An antibody Fv against an Acidobacteriota SHSP domain protein

A glutamate on one of the target's strands, with an arginine beside it, lay within reach of both antibody chains in the starting model. The target was an SHSP domain-containing protein from unclassified Acidobacteriota, possibly a single domain of it. All structures and effects described here came from computation, and none was measured in an experiment.

Target sequence: MYFEFQTEPRQGATWTAVVDVCEREMEIVIFVETPGVDRSDLQLSWNDGVLMISGHKRQEPPDCKMATYLCVERFHGRFHREIAIGIPIDHKRARAELKDGLLRIHLPKLASKPEVSNIPIS

Starting Fv: VH: EVQLVESGGGLVQPGGSLRLSCAASGFTLSDYRIHWVRQAPGKGLEWVASILVEVGVTSYADSVKGRFTISADTSKNTAYLQMNSLRAEDTAVYYCARSLTPYNKKGSSRLSMAYWGQGTLVTVSS VL: DIQMTQSPSSLSASVGDRVTITCRASQSVIGLFAWYQQKPGKAPKLLIYSNGKLASGVPSRFSGSRSGTDFTLTISSLQPEDFATYYCQQILDSTSYTFGQGTKVEIK

Predicted structure:
């Protein structure tokens, strides 16, 4: 079975992380596919409405000698993605969890309390 | 003075290839995000591709993915758009654009399209 | 996919008029918005970025605001050099940039 597949490991290129962005009532949740990525190889930062996601997915060593790759689809090496969030975020309460190759980022919204005042009676 | 000059446009047959250049001056290309945006005759703007030059990460609109490749040569301070398998709907003026700030500065302004060249016309016609 | 619809598609106005252009997303969006001005035969020019910040050299008569799925460009007192086509843009992330279809502002 031979198709026009990529047969060489990708090299040197920074690839774009695959994400889902979900809006809930009080937070934004971002899911990042990070299979095989260690926590120590991830960097998350917030700067003026942009969440930066970057890191490094280590290439697995070949398990067998004298092998020929017949199809190469997996990304490895450095990755990068920037997500624009134009609603107010309490970035000081942001948190992230890495489990089972999925990075989950929670960005709480900045709550704006409704202004309610009593009118004084003299 | 920040300047971007596109070149390489012209007439090409469907299925053909063309390489556009975006020569940058007044700034170091590797510090910024570079975009290609196109405008078909009488139509609006359509984003095509972007590269964050120092990092080397690229992104493409679905309409061009697999056919177009954005790249940069930092030694020539020039970005490129390689266009393959061209179709009639690719006919447009192609602009290159630079982000407002370097990628290591304010986040929102580094995704913007602040400085534009004057464009180069690509016509895909049989 | 989120579509960006500008309204109106065109308008006629006199010098000194207050002009409002609205860009509406097809559903709630959380990204950043920008506005561009384009004159015939010229490249677009960034006016507003980050949901309301004025680009360098852009006159203070231009302002942008956001309410839910609506993003609005306002020109408080139209000048002769403001007759142009205006495009909104939503930026969702480093891989997704969507322009509205444009609004042509013409002299009355």
């Amino acid at each position: 079975m031979y198709f026009e597949f990529q047969t060489e490991p990708r090299q040197g290129a920074t690839w774009t992380a695959v994400v889902d962005v979900c809006e809930r009532e009080m937070e934004i949740v971002i899911f990042v596919e990070t299979p095989g990525v260690d926590r120590s190889d991830l960097q998350l930062s917030w700067n003026d409405g942009v969440l930066m996601i970057s890191g490094h997915k280590r290439q697995e060593p070949p398990d067998c000698k004298m092998a020929t790759y017949l199809c190469v689809e997996r990304f490895h090496g450095r990755f990068h993605r920037e997500i624009a969030i134009g609603i107010p975020i309490d970035h000081k309460r942001a948190r992230a969890e890495l489990k089972d190759g999925l990075l989950r980022i929670h960005l709480p919204k900045l709550a704006s309390k409704p202004e309610v005042s009593n009118i004084p009676i003299s | 003075e920040v300047q971007l000059v596109e070149s390489g446009g012209g007439l090409v047959q469907p299925g053909g290839s063309l390489r556009l250049s975006c020569a940058a001056s007044g700034f170091t290309l590797s510090d910024y995000r570079i975009h290609w945006v196109r405008q078909a005759p009488g139509k609006g703007l359509e984003w095509v591709a972007s590269i964050l030059v120092e990092v080397g990460v690229t992104s493409y609109a679905d309409s061009v993915k697999g056919r177009f490749t954005i790249s940069a040569d930092t030694s020539k301070n020039t970005a490129y758009l390689q266009m393959n398998s061209l179709r009639a709907e690719d006919t447009a003026v192609y602009y290159c654009a630079r982000s407002l700030t370097p990628y290591n500065k304010k986040g929102s302004s580094r995704l913007s399209m602040a400085y534009w060249g004057q464009g180069t016309l690509v016509t895909v016609s049989s | 996919d989120i579509q960006m619809t500008q309204s109106p598609s065109s308008l006629s106005a006199s010098v000194g008029d207050r002009v409002t252009i609205t860009c509406r997303a097809s559903q709630s969006v959380i990204g950043l918005f920008a506005w561009y001005q384009q004159k015939p035969g010229k490249a677009p020019k960034l006016l507003i970025y980050s949901n309301g910040k004025l680009a360098s050299g852009v006159p203070s008569r231009f302002s942008g605001s956001r309410s839910g799925t609506d993003f609005t460009l306002t020109i408080s007192s139209l000048q002769p050099e403001d007759f142009a086509t205006y495009y909104c843009q939503q930026i969702l992330d480093s891989t997704s940039y969507t322009f509205g279809q444009g609004t042509k502002v013409e002299i009355k």

Numbering runs sequentially along each chain. Binder residues are marked heavy or light, and unmarked residues belong to the target. Each mutant was built on the incumbent, the best design up to that point, and compared with it.

With heavy G107F and light I30T, predicted affinity stayed about level with the incumbent's. In CDR-H3, heavy Gly107 had only grazed the target, whereas the phenylalanine lay against Ser45, Asn47, Val50 and Met52 and made a backbone hydrogen bond to Asn47. In CDR-L1, light Thr30 kept the isoleucine's contacts with Glu23, Ile87 and the Gly86 backbone but lost Ile28 and Ile85. Gain and loss may have cancelled, or both may have mattered little. Neither swap was kept.

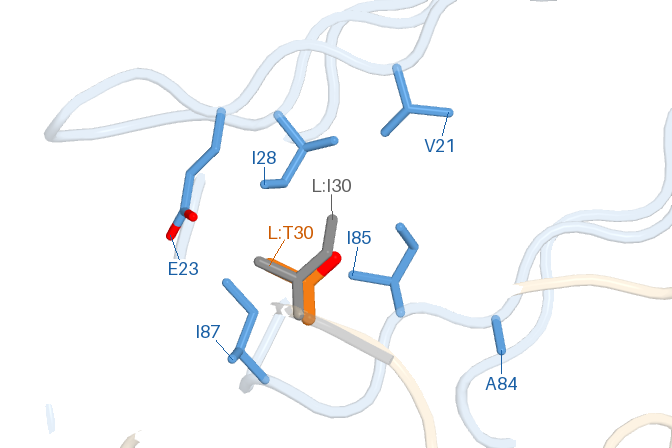
Light I30T near Glu23, Ile28, Ile85 and Ile87, with the old side chain gray, the new one orange and target residues blue. Only one of the repeated predictions is pictured each time, with dashes for its possible hydrogen bonds; the text follows the consensus of the predictions, so the two can differ.

Next to the incumbent, the light G31Y and light S94R mutant was predicted to bind far worse, and it was dropped. Light Gly31 had sat lightly against Ala84 and Gly86, while light Ser94 in CDR-L3 had hydrogen-bonded to the Glu82 backbone. The mutant could not be placed reliably, so its contacts were unknown. Crowding at either position, or repulsion from Arg81, was a possible cause.

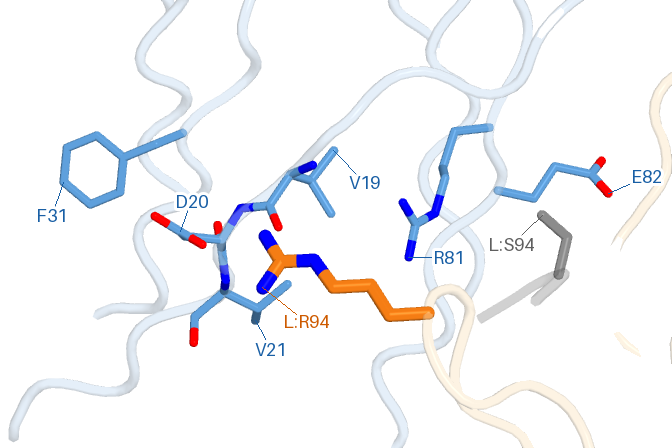
Light S94R laid onto the earlier design's pose, near Val21, Arg81 and Glu82.

All told, the heavy T58E and light D93E mutant was expected to bind more weakly, and the incumbent stayed. Light Glu93 reproduced the aspartate's salt bridge with Arg81 and its contact with Ile83. Heavy position 58 in CDR-H2 hardly reached Thr16 with either residue. The contacts did not explain the decline.

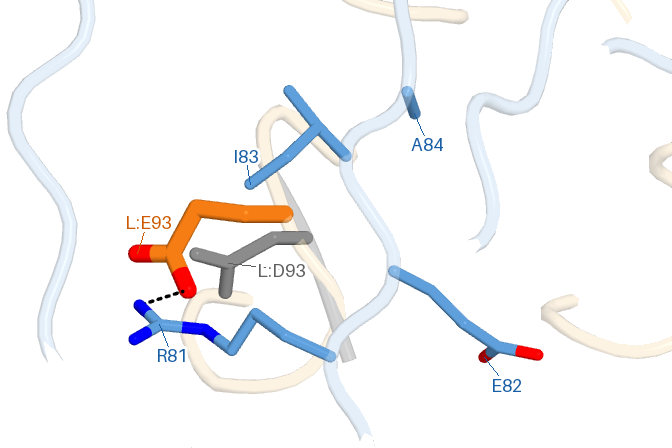
Light D93E beside Arg81, Glu82, Ile83 and Ala84.

Were the binder to take on heavy V57F and light S94G, the predicted result would be a loss of binding. Heavy Val57 had rested on Thr14 and His80, and the larger ring traded Thr14 for Thr16. Light Gly94 gave up the serine's hydrogen bonds to Glu82, perhaps because glycine leaves a loop more flexible. Heavy Val55 also stopped packing against Thr14, and light Asp93 against Ile83. The pair was discarded.

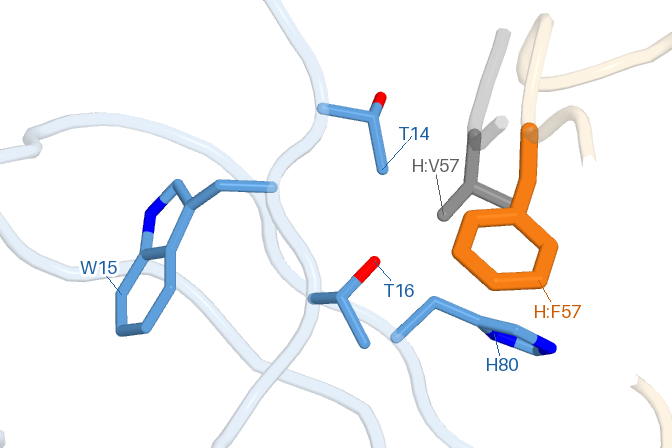
Heavy V57F near Thr14, Trp15, Thr16 and His80.

Heavy G107K in CDR-H3, with light S94D in CDR-L3, strengthened predicted binding, and this mutant became the incumbent. Light Asp94 preserved the serine's bonds to the Glu82 backbone and added a salt bridge with Arg81, though it brought its charge close to that of Glu82. Heavy Lys107 made a backbone hydrogen bond to Asn47, and neighbouring heavy Ser108 engaged Asp48. A short acid suited the nearby arginine, but either swap could have supplied the gain.

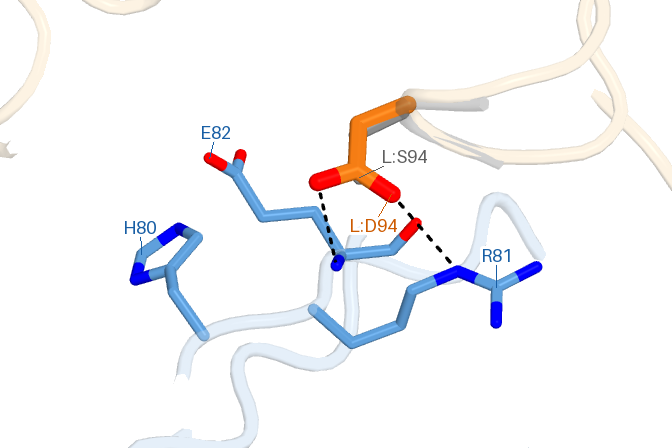
Light S94D beside His80, Arg81 and Glu82.

With heavy K105R and light D94Y, predicted affinity sank far below the incumbent's, and no dependable pose emerged. Heavy Lys105 had by then only brushed Asn47, whereas light Asp94 had been closely engaged with Arg81 and Glu82. Replacing that acid with a bulky ring seemed the likelier cause, although the swaps were not separated. Both were dropped.

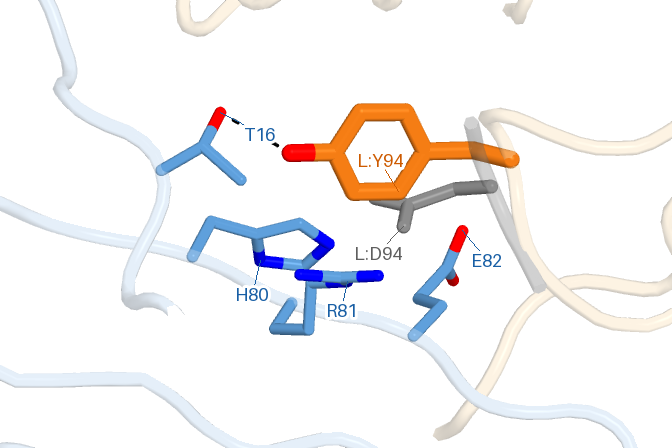
Light D94Y near Thr16, His80, Arg81 and Glu82.

Next to the incumbent, the heavy R33L and heavy Y103F mutant bound worse in the model and was set aside. Heavy Arg33 in CDR-H1 had formed a salt bridge with Glu82, and the uncharged leucine found no lasting partner. Heavy Phe103 kept the tyrosine's contact with His80 but lost Met52, while heavy Val55 shifted from His80 to Arg78. Losing the charge pair was a plausible cost, though the missing tyrosine hydroxyl may also have counted.

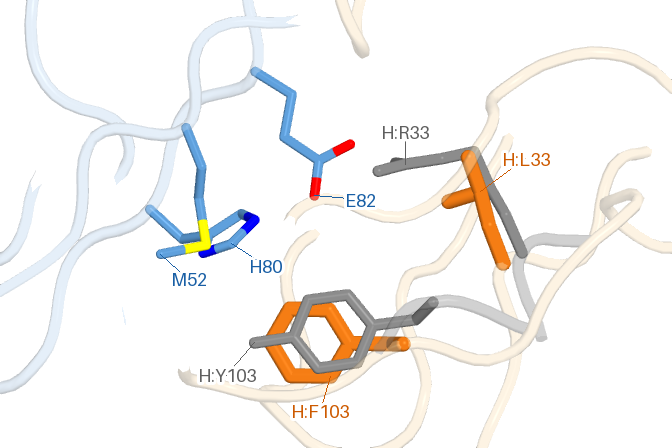
Heavy Y103F and heavy R33L near Met52, His80 and Glu82.

All told, the heavy L111R and light D94K mutant was predicted to bind far more weakly, so neither swap survived. Heavy Leu111 in CDR-H3 had lain against Val50 and Glu82, and light Asp94 had paired with Arg81. The mutant had no trustworthy pose. Judging from the old contacts, it put one positive charge by a hydrophobic valine and another by an arginine, both unfavorable settings.

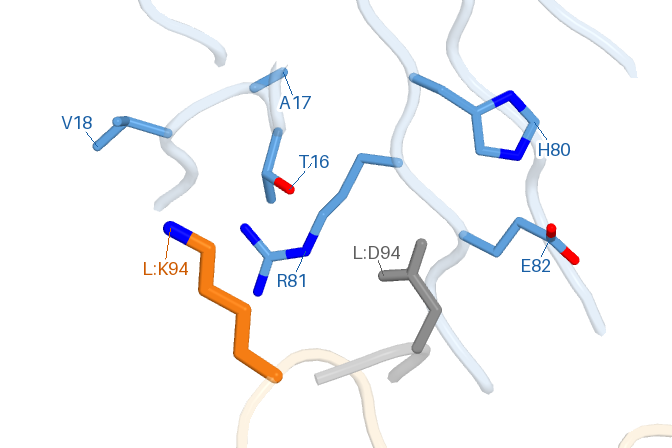
Light D94K laid onto the earlier design's pose, near His80, Arg81 and Glu82.

Were the binder to take on light L32P and light D94W, a large loss of binding would be expected. Light Leu32 in CDR-L1 had covered Ala84 and Gly86, and proline may have distorted that loop. Tryptophan removed the charge that paired with Arg81 and added considerable bulk. Again the complex could not be modelled with confidence, leaving these explanations tentative, and the incumbent stood.

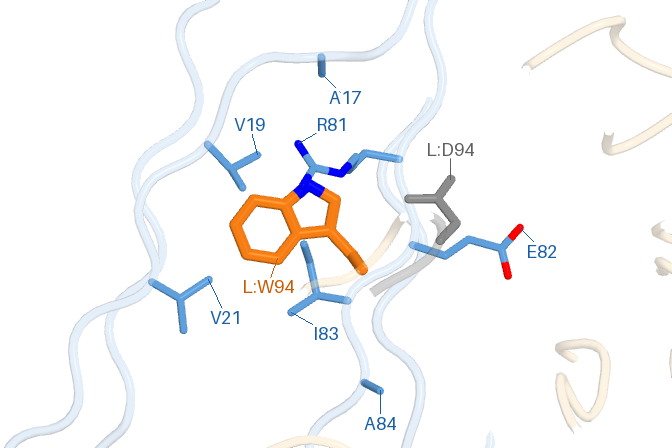
Light D94W laid onto the earlier design's pose, near Arg81, Glu82, Ile83 and Ala84.

Within CDR-H3, heavy Y103F and heavy L111S weakened predicted binding and were not retained. This time heavy Phe103 held both Met52 and His80, but heavy Ser111 lost the leucine's hold on Val50 and Glu82. Heavy Ser108 moved toward Asn47 and Val50, and heavy Arg110 switched its salt bridge from Glu82 to Asp48. The leucine may have helped seat the loop, although Y103F had now appeared in both this and an earlier setback.

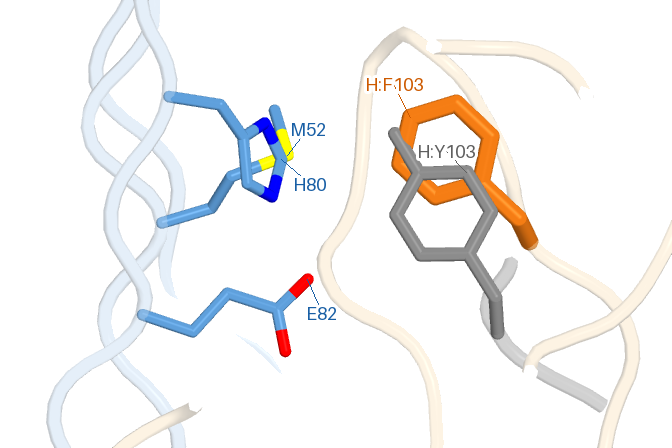
Heavy Y103F near Met52, His80 and Glu82.

With light V29S and light D93S, predicted affinity rose above the incumbent's, and both swaps were carried forward. Light Ser93 replaced the aspartate's salt bridge to Arg81 with a hydrogen bond and still touched Ile83. Light Ser29 just reached Ile87, where the valine had had no stable contact. Heavy Ser108 gained a backbone bond to Asp48, while some packing on His80, Thr14 and Ile85 disappeared. These contacts did not clearly explain the gain, though light Asp94 may have made an adjacent acid unnecessary.

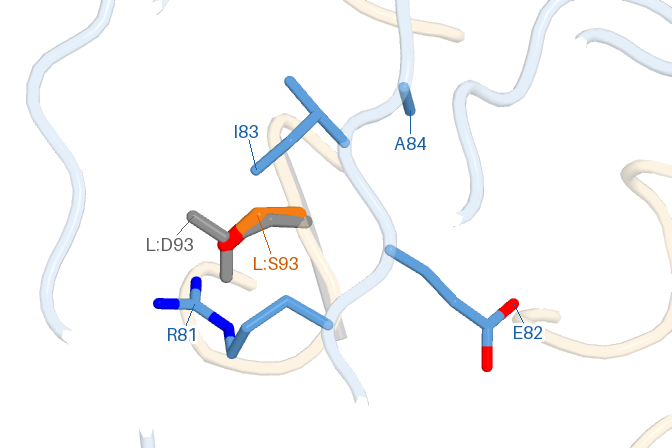
Light D93S beside Arg81, Glu82, Ile83 and Ala84.

Next to the incumbent, the heavy R110H and light K53D mutant was predicted to bind better, and it took over. Heavy His110 lay against Glu82 and hydrogen-bonded to it, in place of the arginine's salt bridge. Light Asp53 in CDR-L2 left the target, ending the lysine's salt bridge with Asp48. Elsewhere heavy Lys106 met Met52, light Ser28 bonded to Glu23, and light Asn51 took over packing on Gly86 from light Leu32. Closer fit may have outweighed the lost charge pairs, which often contribute little when exposed to water.

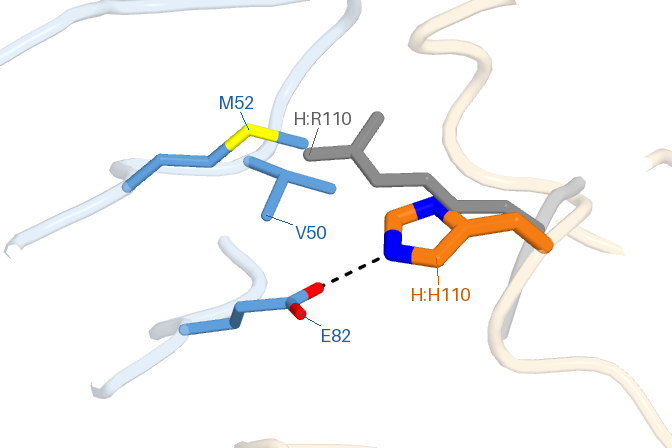
Heavy R110H near Val50, Met52 and Glu82.

All told, the heavy V57S and light N51H mutant bound about as well in the model, and the incumbent remained. Heavy Ser57 retained little of the valine's contact with Thr14. In CDR-L2, light Asn51 had bonded to the Gly86 backbone, whereas the histidine lay against Asp48 and bonded to its side chain and backbone. One polar attachment apparently could stand in for another.

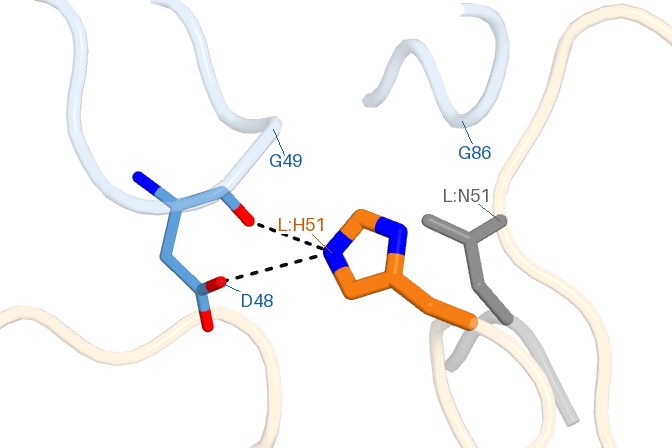
Light N51H near Asp48, Gly49 and Gly86.

Were the binder to take on light I91V and light T95Y, the predicted result would be a large loss of binding. Light position 91 scarcely touched Ala84 before or after. Light Tyr95 exchanged the threonine's hydrogen bond to Arg81 for packing on Arg81 and Glu82 and a bond to the Glu82 backbone. Heavy-chain contacts around Thr14, Asn47 and His80 also rearranged. The ring may have disturbed the overall fit, but the contacts did not account for so large a fall. Both swaps were discarded.

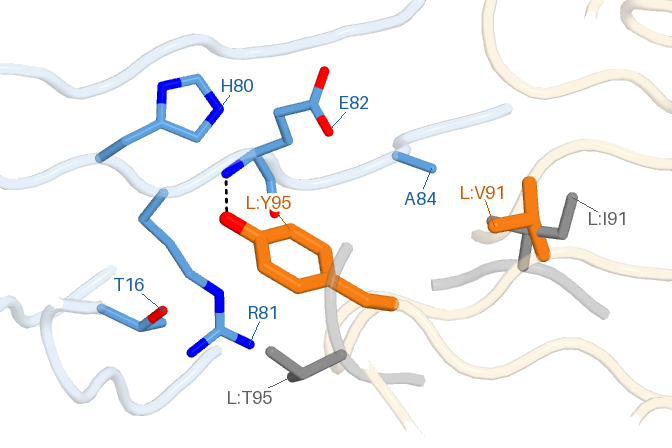
Light T95Y and light I91V near His80, Arg81, Glu82 and Ala84.

Heavy L111Y in CDR-H3, with light G31P in CDR-L1, greatly weakened predicted binding and was not adopted. Heavy Tyr111 kept the leucine's contact with Val50 and added packing and a hydrogen bond at Glu82. However, heavy Tyr103 went from packing on His80 to hydrogen-bonding with it, and heavy Lys106 left Asn47 and Met52 for Asp48. Light Pro31, like the glycine, touched the target only faintly. The larger ring may have displaced its loop, or proline may have strained a backbone that needed glycine.

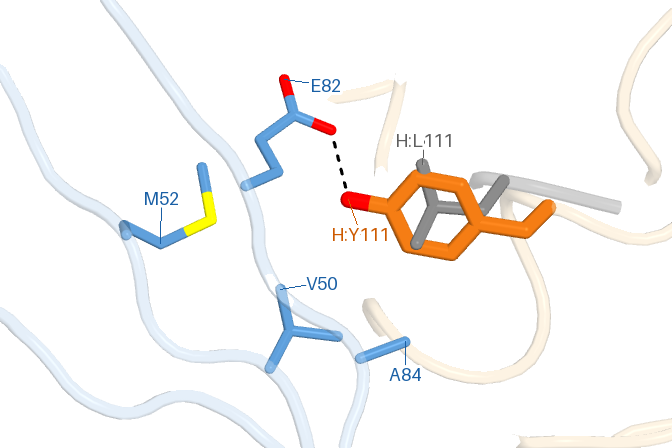
Heavy L111Y near Val50, Met52, Glu82 and Ala84.

With light I30T and light L92S, predicted affinity stayed roughly level, so the incumbent was kept. Light Thr30 again lost Ile28 while holding Glu23, Gly86 and Ile87. Light Ser92 preserved the leucine's backbone bond with Ala84, and heavy Ser108 gained a bond to the Asp48 backbone. Both light positions seemed to work largely through their main chains, which would explain their tolerance of smaller side chains.

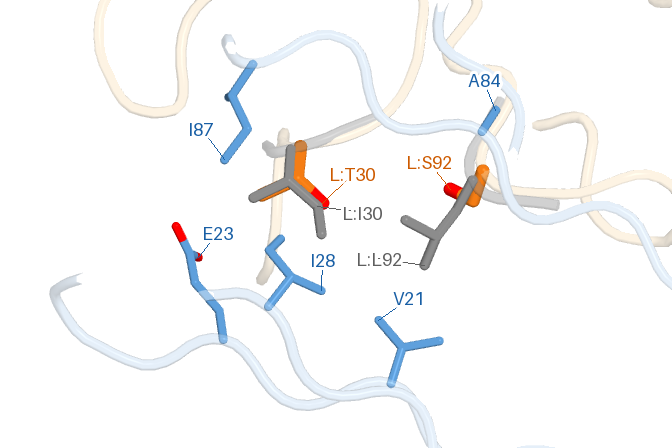
Light I30T and light L92S near Glu23, Ile28, Ala84 and Ile87.

The best design overall carried heavy G107K and R110H with light V29S, K53D, D93S and S94D. It was predicted to bind far better than the starting Fv, with a confidently modelled interface.

Final Fv: VH: EVQLVESGGGLVQPGGSLRLSCAASGFTLSDYRIHWVRQAPGKGLEWVASILVEVGVTSYADSVKGRFTISADTSKNTAYLQMNSLRAEDTAVYYCARSLTPYNKKKSSHLSMAYWGQGTLVTVSS VL: DIQMTQSPSSLSASVGDRVTITCRASQSSIGLFAWYQQKPGKAPKLLIYSNGDLASGVPSRFSGSRSGTDFTLTISSLQPEDFATYYCQQILSDTSYTFGQGTKVEIK

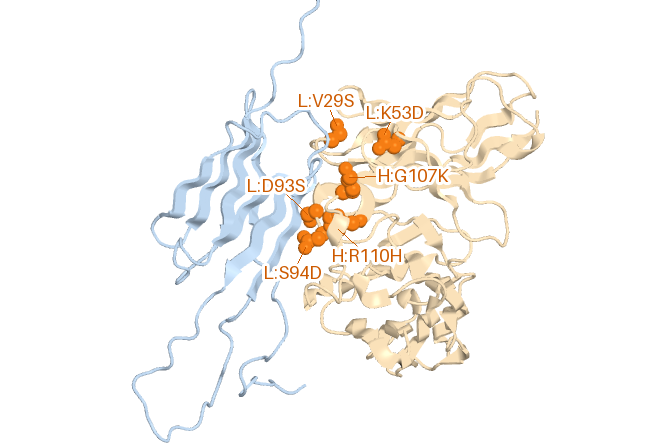
The whole final complex, with the target pale blue, the binder pale orange and side chains that differ from the start as orange spheres.

The predictions favored a binder that followed the target from Arg81 to Ile87, with backbone hydrogen bonds from light Asp94 to Glu82, light Leu92 to Ala84 and light Ile30 to Gly86. Arg81 was best served by a short acid at light 94, flanked by small polar residues at light 93 and 95. Glu82 was met by heavy Arg33 and heavy His110. The favored designs also kept heavy Leu111 on Val50, heavy Tyr103 by His80, light Leu32 on Ala84 and glycine at light 31.

Light 30, 51 and 92 and heavy 57 tolerated the polar alternatives tried in level mutants. The models argued against bulky, basic or glycine residues at light 94, tyrosine at light 95, proline at light 31 or 32, and arginine, serine or tyrosine at heavy 111. Because every swap was tested with a partner, these preferences remained inferences, but added contacts or salt bridges alone were a poor guide to predicted binding.